Side-chain requirements for a nanobody against NF-kappa-B inhibitor-like protein 1

A helical leucine, flanked by an alanine and a histidine, marks the site considered here on NF-kappa-B inhibitor-like protein 1 from the fish Lates. Around it lie other aliphatic side chains and several charged ones.

The target sequence is: AIKKRKTSLMVSNKQKRVWKYVEEGSLLKLKSYLRKHRDLDVNFSQGKRQRSPLHLACCLGDDAVLRLLLKHGTDVLQRDHKGDTALHTAANRALKHGKTGEEDREISWC

The binder is a nanobody (VHH) that begins as: QVQLVESGGGLVQAGGSLRLSCAASGSIADAIIVGWYRQAPGKQRELVAAIVITGTISYADSVKGRFTLSRDNAKNTVYLQMNSLKPEDTAVYYCNVLEGSNYWGQGTQVTVSS

In silico complex, binder last:
């Protein structure tokens, strides 16, 4: 019986690809991929912190990726494990490290 | 470089209305996200409403149908019209702009008495 456990709706291979491109800051690959998969749901959560791609982009301070995700239709109200939205995550980055480029991409705390 | 100044807070009876304004020192037309957060004593700051760069507006479930977010790009100002106010809406309300950096205003107190 279908129990709606959401196991089949967890992180798909396509969603993992989106995550990887955001994690790497691969803007052109991400743009091309989202254009090819216009219906792909990018509002998934993963990892111990239960973060979405939008949370990751804000945490990494990647403005270009952030804009791209928003144009694809991300949910700005989505919360991580602490109940924080991506904007709250961006504020925490600014307080601890200031706004920096991609060379300050400490993925471990994102 | 963007400075944000909120205004329009105050004391109001339950069922009443307030209009909050957030004046920005520079253009916010190209801001990635513009919105309002609120923080009640002892609580985490929570998102109330936001406009994303695409023009889509999102509202927290607790305020849908009662609050309306709008903006006037010519005045570099964003508004929060708050109707049918409840005591649980009591909080400091903060304007927030994400544009390269994450800018916050100083906050304006809204107190709703029963």
């Amino acid at each position: 019986a279908i129990k709606k456990r959401k196991t089949s709706l967890m992180v798909s291979n396509k969603q993992k690809r989106v995550w990887k491109y955001v994690e790497e800051g691969s803007l052109l690959k991400l743009k091309s991929y989202l254009r090819k998969h216009r219906d792909l749901d990018v509002n998934f959560s993963q990892g111990k912190r239960q973060r979405s791609p939008l949370h990751l982009a804000c945490c990494l301070g990647d403005d270009a990726v952030l804009r791209l995700l928003l144009k694809h239709g991300t949910d700005v109200l989505q919360r991580d494990h602490k109940g924080d939205t991506a904007l709250h995550t961006a504020a925490n980055r600014a307080l601890k490290h200031g706004k920096t480029g991609e060379e300050d991409r400490e993925i471990s705390w994102c | 470089q963007v400075q944000l100044v909120e205004s329009g807070g105050g004391l109001v009876q339950a069922g009443g209305s307030l209009r909050l304004s957030c004046a920005a020192s520079g253009s916010i037309a190209d801001a990635i996200i513009v919105g309002w957060y609120r923080q009640a004593p002892g609580k985490q700051r929570e998102l109330v409403a936001a406009i994303v760069i695409t023009g889509t507006i999102s509202y927290a479930d607790s305020v849908k149908g009662r609050f309306t977010l709008s903006r006037d790009n010519a005045k570099n100002t964003v508004y929060l019209q708050m109707n049918s106010l409840k005591p649980e809406d009591t909080a400091v309300y903060y304007c927030n702009v994400l544009e390269g950096s994450n800018y916050w205003g100083q906050g304006t107190q809204v107190t709703v008495s029963s």

Both chains are numbered sequentially, without an antibody numbering scheme. That leucine is target Leu87, which initially lies against binder Ile33 and Tyr37. Each trial alters the incumbent, the best design so far. All structures and binding effects described here are computed, so however credible they seem, none has been measured.

1. Methionine in place of Ile32 in CDR1 is paired with lysine in place of Gly100 in CDR3. The isoleucine rests against target Asp63, Leu66 and Arg67, and the glycine backbone hydrogen bonds to target Lys99. Predicted affinity is essentially unchanged, and the starting design stays. Met32 holds Leu66 and Arg67 but not Asp63, while Lys100 loses the hydrogen bond and only grazes Asp63. The lost contacts may be dispensable, although the swaps could offset each other.

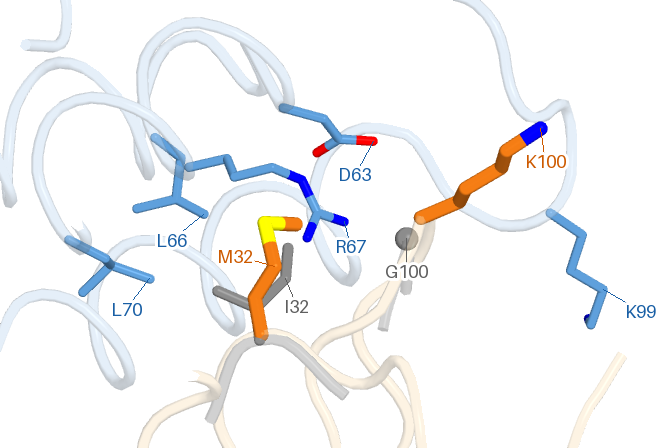
Methionine for Ile32 and lysine for Gly100 near target Asp63, Leu66, Arg67, Leu70 and Lys99, with old side chains gray, new ones orange and target residues blue. Throughout, dashed lines are the polar contacts of just the one model drawn; a bond that most other predictions lack is treated as absent in the text.

2. Phenylalanine in place of Tyr59 removes a hydroxyl from a CDR2 residue that brushes target Leu77. The swap is predicted to be harmless, but brings no gain and is not kept. The new ring only skims target Arg79, which suggests a peripheral position.

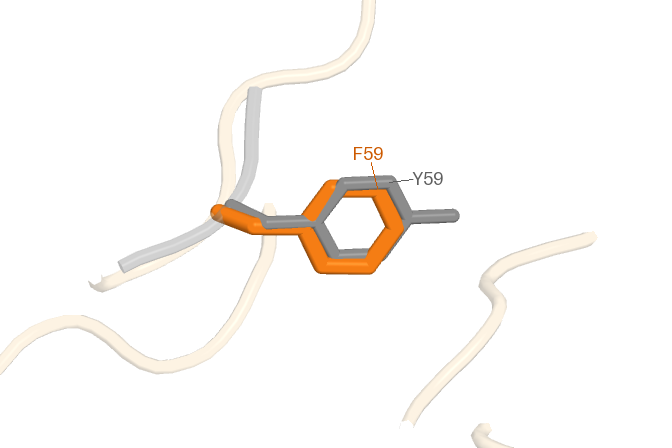
Phenylalanine for Tyr59, with the old binder laid onto the new pose and no target residue close enough to draw.

3. CDR1 receives tyrosine in place of Ile32 and leucine in place of Ile33. The former isoleucine meets target Asp63, Leu66 and Arg67, and the latter target Leu87. This variant is predicted to bind far more weakly and is discarded. It has no reliable placement on the target, so contacts cannot show whether the bulky ring, the altered branching or both are responsible.

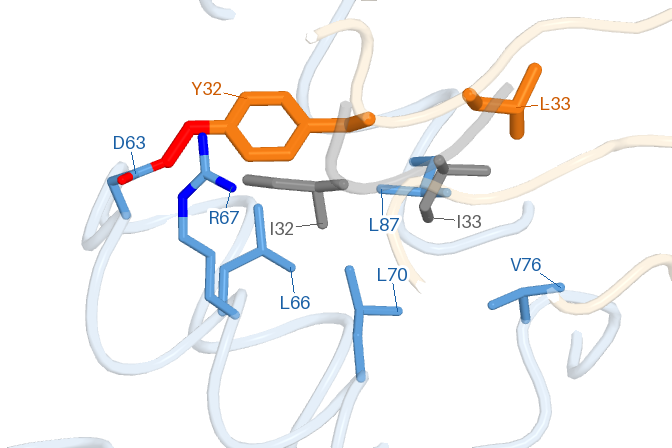
Tyrosine for Ile32 and leucine for Ile33, with target Asp63, Leu66, Arg67, Leu70, Val76 and Leu87.

4. In CDR2, methionine in place of Val52 accompanies phenylalanine in place of Ile53. The valine lies on target Leu70 and Val76, whereas the isoleucine scarcely reaches target Arg67. Predicted affinity increases, and this design becomes the incumbent. Met52 keeps the valine's partners, and Phe53 spreads across target Arg67, Leu70 and Lys71. Arginine and lysine have long hydrocarbon stems that could cradle a ring, though this trial alone cannot divide the credit.

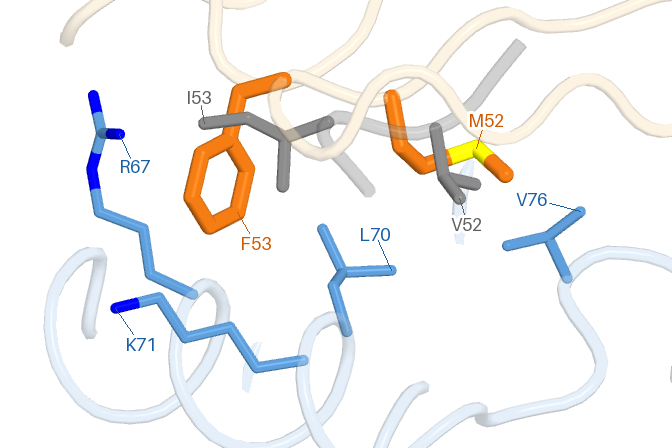
Methionine for Val52 and phenylalanine for Ile53, with target Arg67, Leu70, Lys71 and Val76.

5. Isoleucine in place of Phe53 removes the ring from target Arg67, Leu70 and Lys71 while leaving binder Met52. The reversal is expected to reduce affinity greatly, so Phe53 stays. Ile53 makes only glancing contact with Arg67 and Leu70, and neighbouring binder Thr54 parts from Lys71. With position 53 now isolated, the ring's reach and breadth appear to explain the preceding gain.

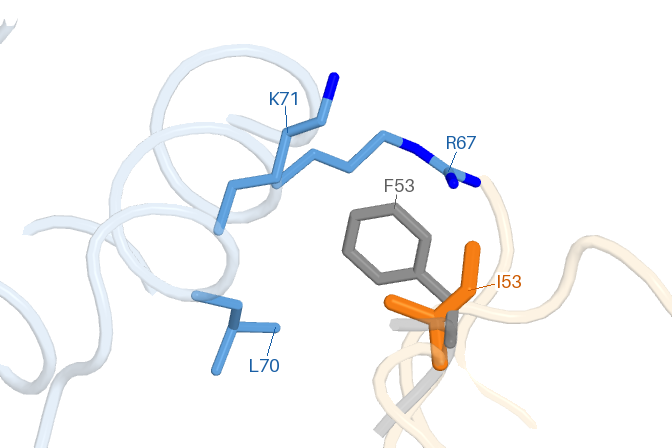
Isoleucine for Phe53 beside target Arg67, Leu70 and Lys71.

6. Serine in place of Asn102 shortens a CDR3 side chain that hydrogen bonds to the backbone of target Ala90. Predicted affinity holds level, and the incumbent stands. Serine lacks that bond and only brushes target Ala90 and Ala91. The bond probably contributes little, since water can satisfy the same groups when the proteins are apart.

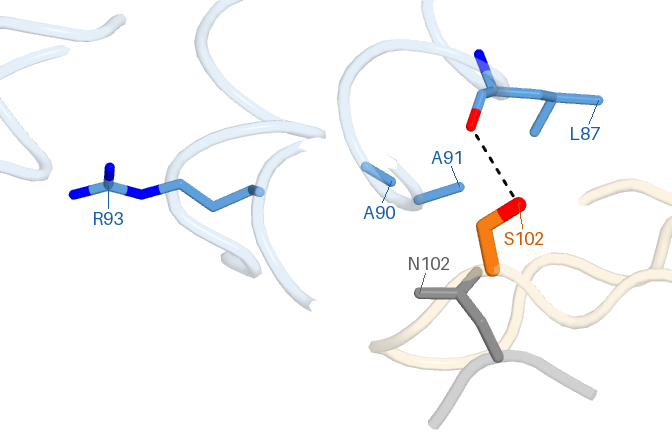
Serine for Asn102 near target Leu87, Ala90, Ala91 and Arg93.

7. Proline in place of Ala50 constrains the backbone of CDR2 where it lightly meets target Leu87. No appreciable change in affinity is expected, and alanine is retained. Proline sits at the fringe of target Val76 and Leu87, apparently tolerated without burying much more surface.

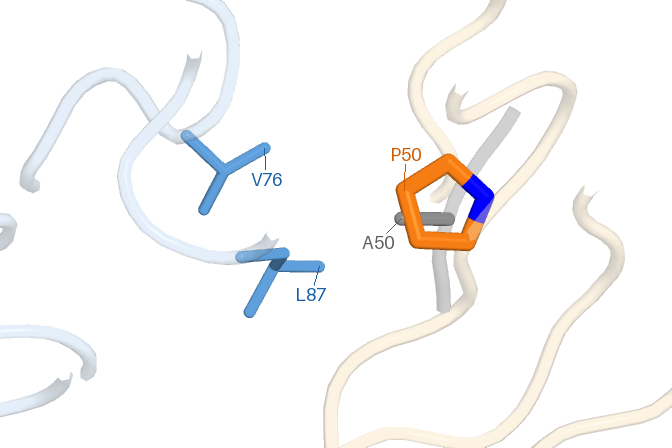
Proline for Ala50, with target Val76 and Leu87.

8. Histidine in place of Ser58 enlarges a CDR2 residue that sits against target Leu77. The swap is predicted to be harmful and is dropped. Histidine finds no lasting partner on the target, perhaps because its ring cannot settle as close to this loop as the small serine does.

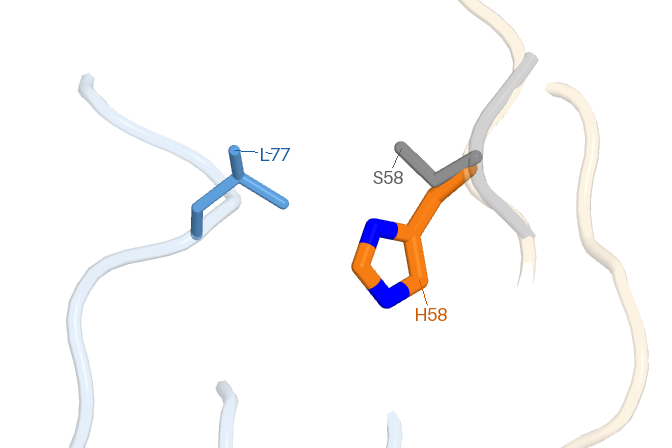
Histidine for Ser58 near target Leu77, with the old binder laid onto the new pose.

9. Lysine in place of Ile33 puts a charge at a CDR1 position that now bridges target Leu70 and Leu87. Predicted affinity decreases sharply, and isoleucine is kept. No dependable arrangement of the complex emerges. A likely reason is that an ammonium group between leucines would have to shed its water without gaining a polar partner.

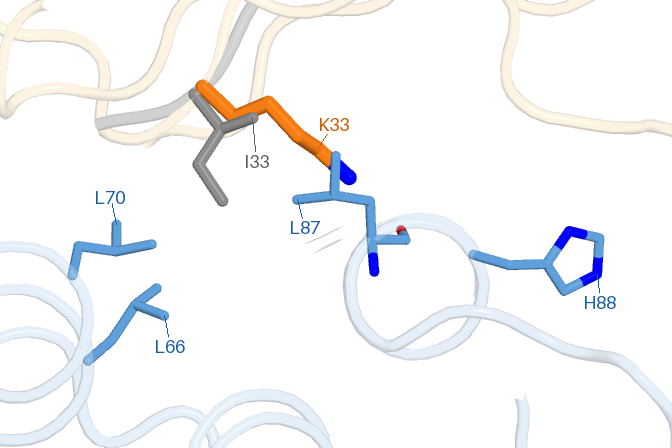
Lysine for Ile33, with the variant laid onto the earlier design's pose near target Leu66, Leu70, Leu87 and His88.

10. Alanine in place of Met52 trims the CDR2 side chain covering target Leu70 and Val76. The variant is predicted to bind about as tightly as the incumbent, which keeps methionine. Only a faint contact with Leu70 survives. Bulk here therefore seems optional, consistent with Phe53 supplying the gain in trial 4.

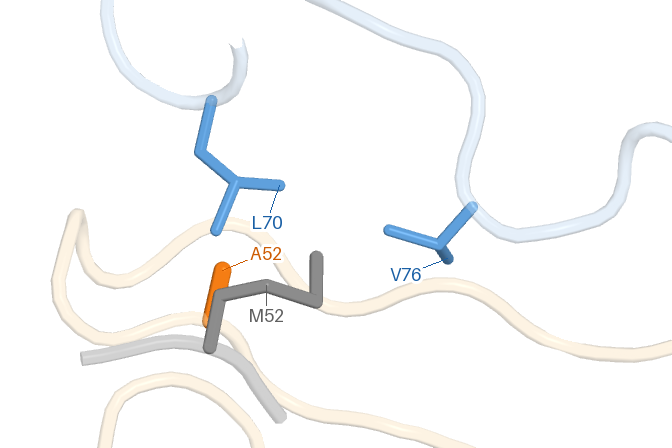
Alanine for Met52 beside target Leu70 and Val76.

11. Histidine in place of Tyr59 changes the CDR2 ring at the margin of target Leu77. Predicted affinity hardly moves, and tyrosine remains. Histidine makes the same marginal contact, so this position, like its phenylalanine version, probably engages too little of the target for ring chemistry to matter.

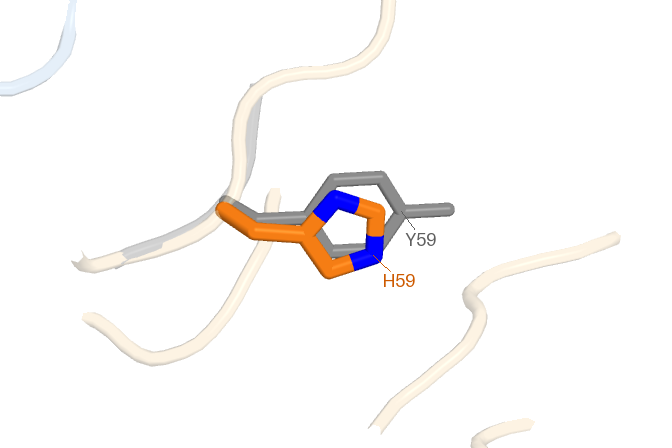
Histidine for Tyr59, with no target residue near enough to be shown.

12. Phenylalanine in place of Leu98 enlarges a CDR3 residue that just reaches target Leu66 and Ala90. The design is predicted to bind more weakly and is set aside. Yet the ring presses more fully against both residues, so the contacts do not explain the result. Closer packing may carry a cost in strain.

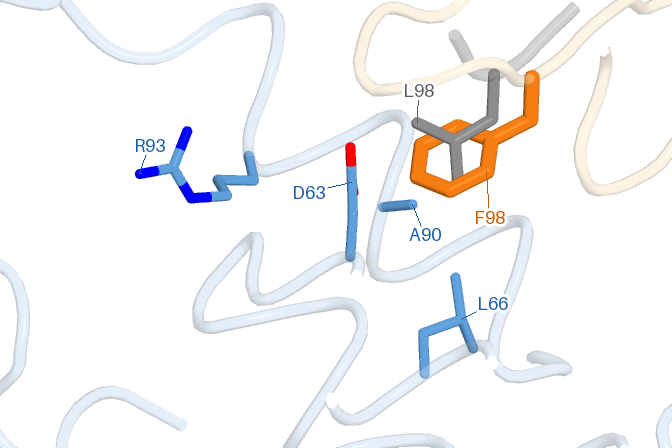
Phenylalanine for Leu98 among target Asp63, Leu66, Ala90 and Arg93.

13. Leucine in place of Asn96 alters the base of CDR3, where the asparagine has no persistent target contact. This variant is predicted to bind more tightly and becomes the incumbent. Leu96 settles against target Leu87, and binder Gln44 gains a hydrogen bond to the backbone of target Lys82. Exchanging an amide for a hydrocarbon of similar size plausibly extends the nonpolar enclosure around Leu87.

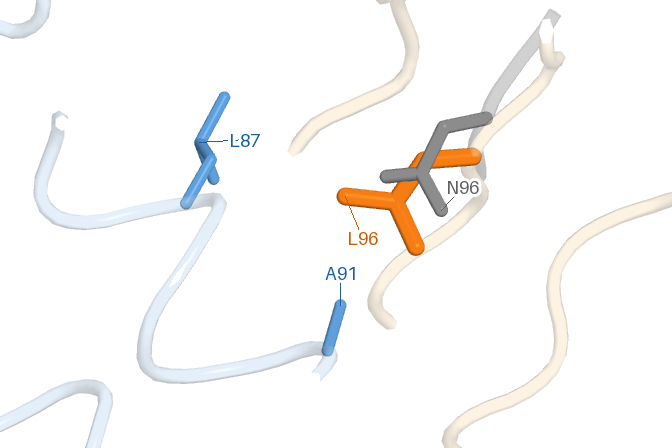
Leucine for Asn96, with target Leu87 and Ala91.

14. Isoleucine in place of Val34 adds a carbon to a CDR1 residue with no stable partner on the target. The swap is predicted to be neutral and is not adopted. Ile34 likewise stays out of the interface, presumably facing the nanobody's core. Binder Leu98 gains contact with target Leu87, without evident benefit.

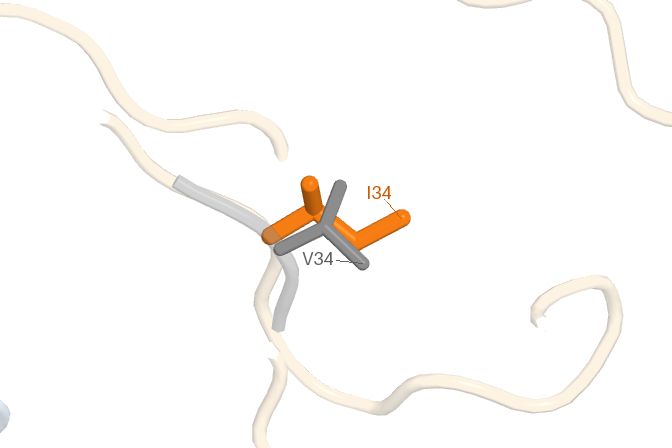
Isoleucine for Val34, with no target residue within drawing distance.

15. Valine in place of Ile32 in CDR1 comes with arginine in place of Leu96 in CDR3. The isoleucine contacts target Asp63, Leu66 and Arg67, and the leucine target Leu87. Together the swaps are predicted to be very harmful, and neither is kept. The nanobody shifts, with Val32 losing Asp63 and Arg96 merely grazing target Cys58, Leu87 and Ala90. Other contacts rearrange, as binder Ile33 leaves target Leu70 and binder Met52 reaches Leu87. A charge beside Leu87 is a plausible cause, but the valine's share cannot be separated.

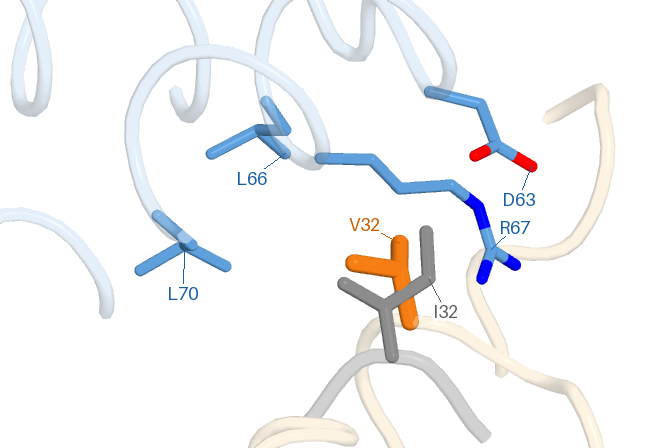
Valine for Ile32 near target Asp63, Leu66, Arg67 and Leu70.

16. Glutamine in place of Ile33 brings a neutral amide to the CDR1 position spanning target Leu70 and Leu87. It is expected to reduce affinity severely, and the incumbent is unchanged. As with lysine, the binder cannot be placed with confidence. Charge alone thus cannot account for both losses, and the position seems to need a nonpolar side chain of suitable shape.

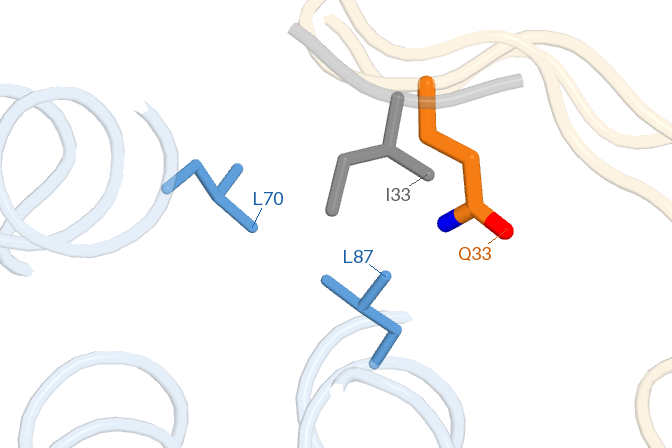
Glutamine for Ile33, with target Leu70 and Leu87.

17. Methionine in place of Asn102 lengthens a CDR3 residue that, in the incumbent, rests on target Ala94. Predicted affinity increases markedly, and the swap is carried forward. Met102 lies across target Leu87, Ala90 and Ala91. In the binder framework, the Arg45 backbone gains a hydrogen bond to target His88, and Trp104 meets Ala94. A flexible nonpolar chain probably covers the low surface left by these alanines better than asparagine or serine can.

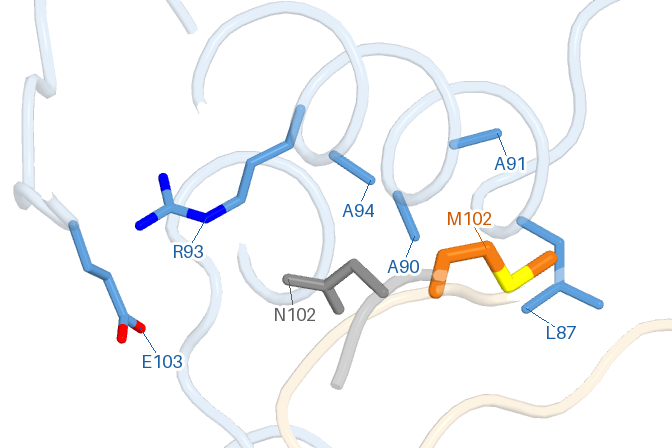
Methionine for Asn102 near target Leu87, Ala90, Ala91, Arg93 and Ala94.

18. Arginine in place of Glu99 reverses a CDR3 charge in slight contact with target Asp63. Predicted affinity stays much the same, so glutamate remains. Arginine also only skirts Asp63, while binder Tyr37 loses its packing against target Leu87 and His88 and its hydrogen bond to the His88 backbone. Any electrostatic gain may be small or cancelled by those losses.

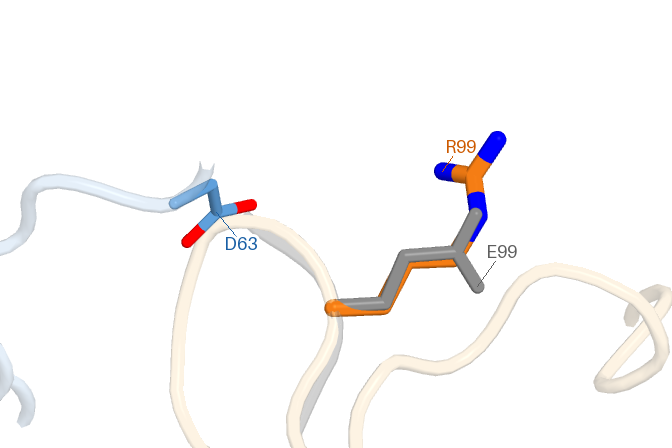
Arginine for Glu99 beside target Asp63.

The best design is that of trial 17, which carries Met52, Phe53, Leu96 and Met102. It is predicted to bind far more tightly than the start, and its interface is modelled with confidence.

Its sequence is: QVQLVESGGGLVQAGGSLRLSCAASGSIADAIIVGWYRQAPGKQRELVAAIMFTGTISYADSVKGRFTLSRDNAKNTVYLQMNSLKPEDTAVYYCLVLEGSMYWGQGTQVTVSS

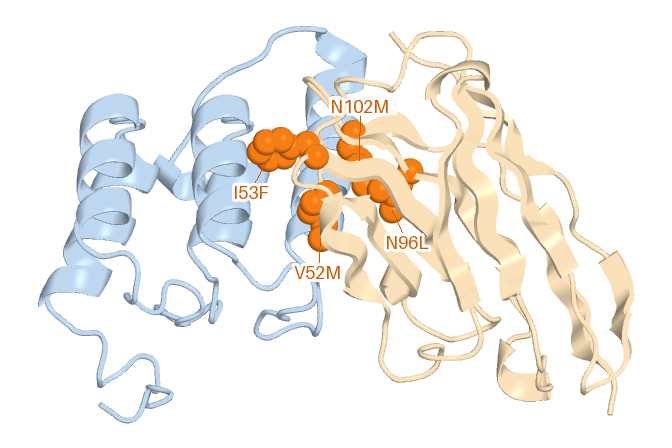
The whole final complex, with the target pale blue, the binder pale orange and side chains that differ from the start as orange spheres.

The predictions favor, above all, nonpolar cover for target Leu87 and the nearby alanines. On the binder this means isoleucine at 33, leucine at 96 and methionine at 102, with framework Tyr37, Leu47 and Trp104 contributing contacts whose importance is untested. Along the target helix bearing Arg67, Leu70 and Lys71, they favor an aromatic ring at binder position 53. Binder Ile32 meets the same helix, and methionine appears acceptable there.

Binder positions 34, 50, 52, 59 and 99 tolerate the alternatives tried, while the predictions prefer serine to histidine at 58 and leucine to phenylalanine at 98. They argue against polar or charged residues at 33, against returning to isoleucine at 53 and, less certainly, against arginine at 96. Added hydrophobic surface is expected to enhance affinity where it fits an incompletely covered patch of the target, but bulk alone is not enough.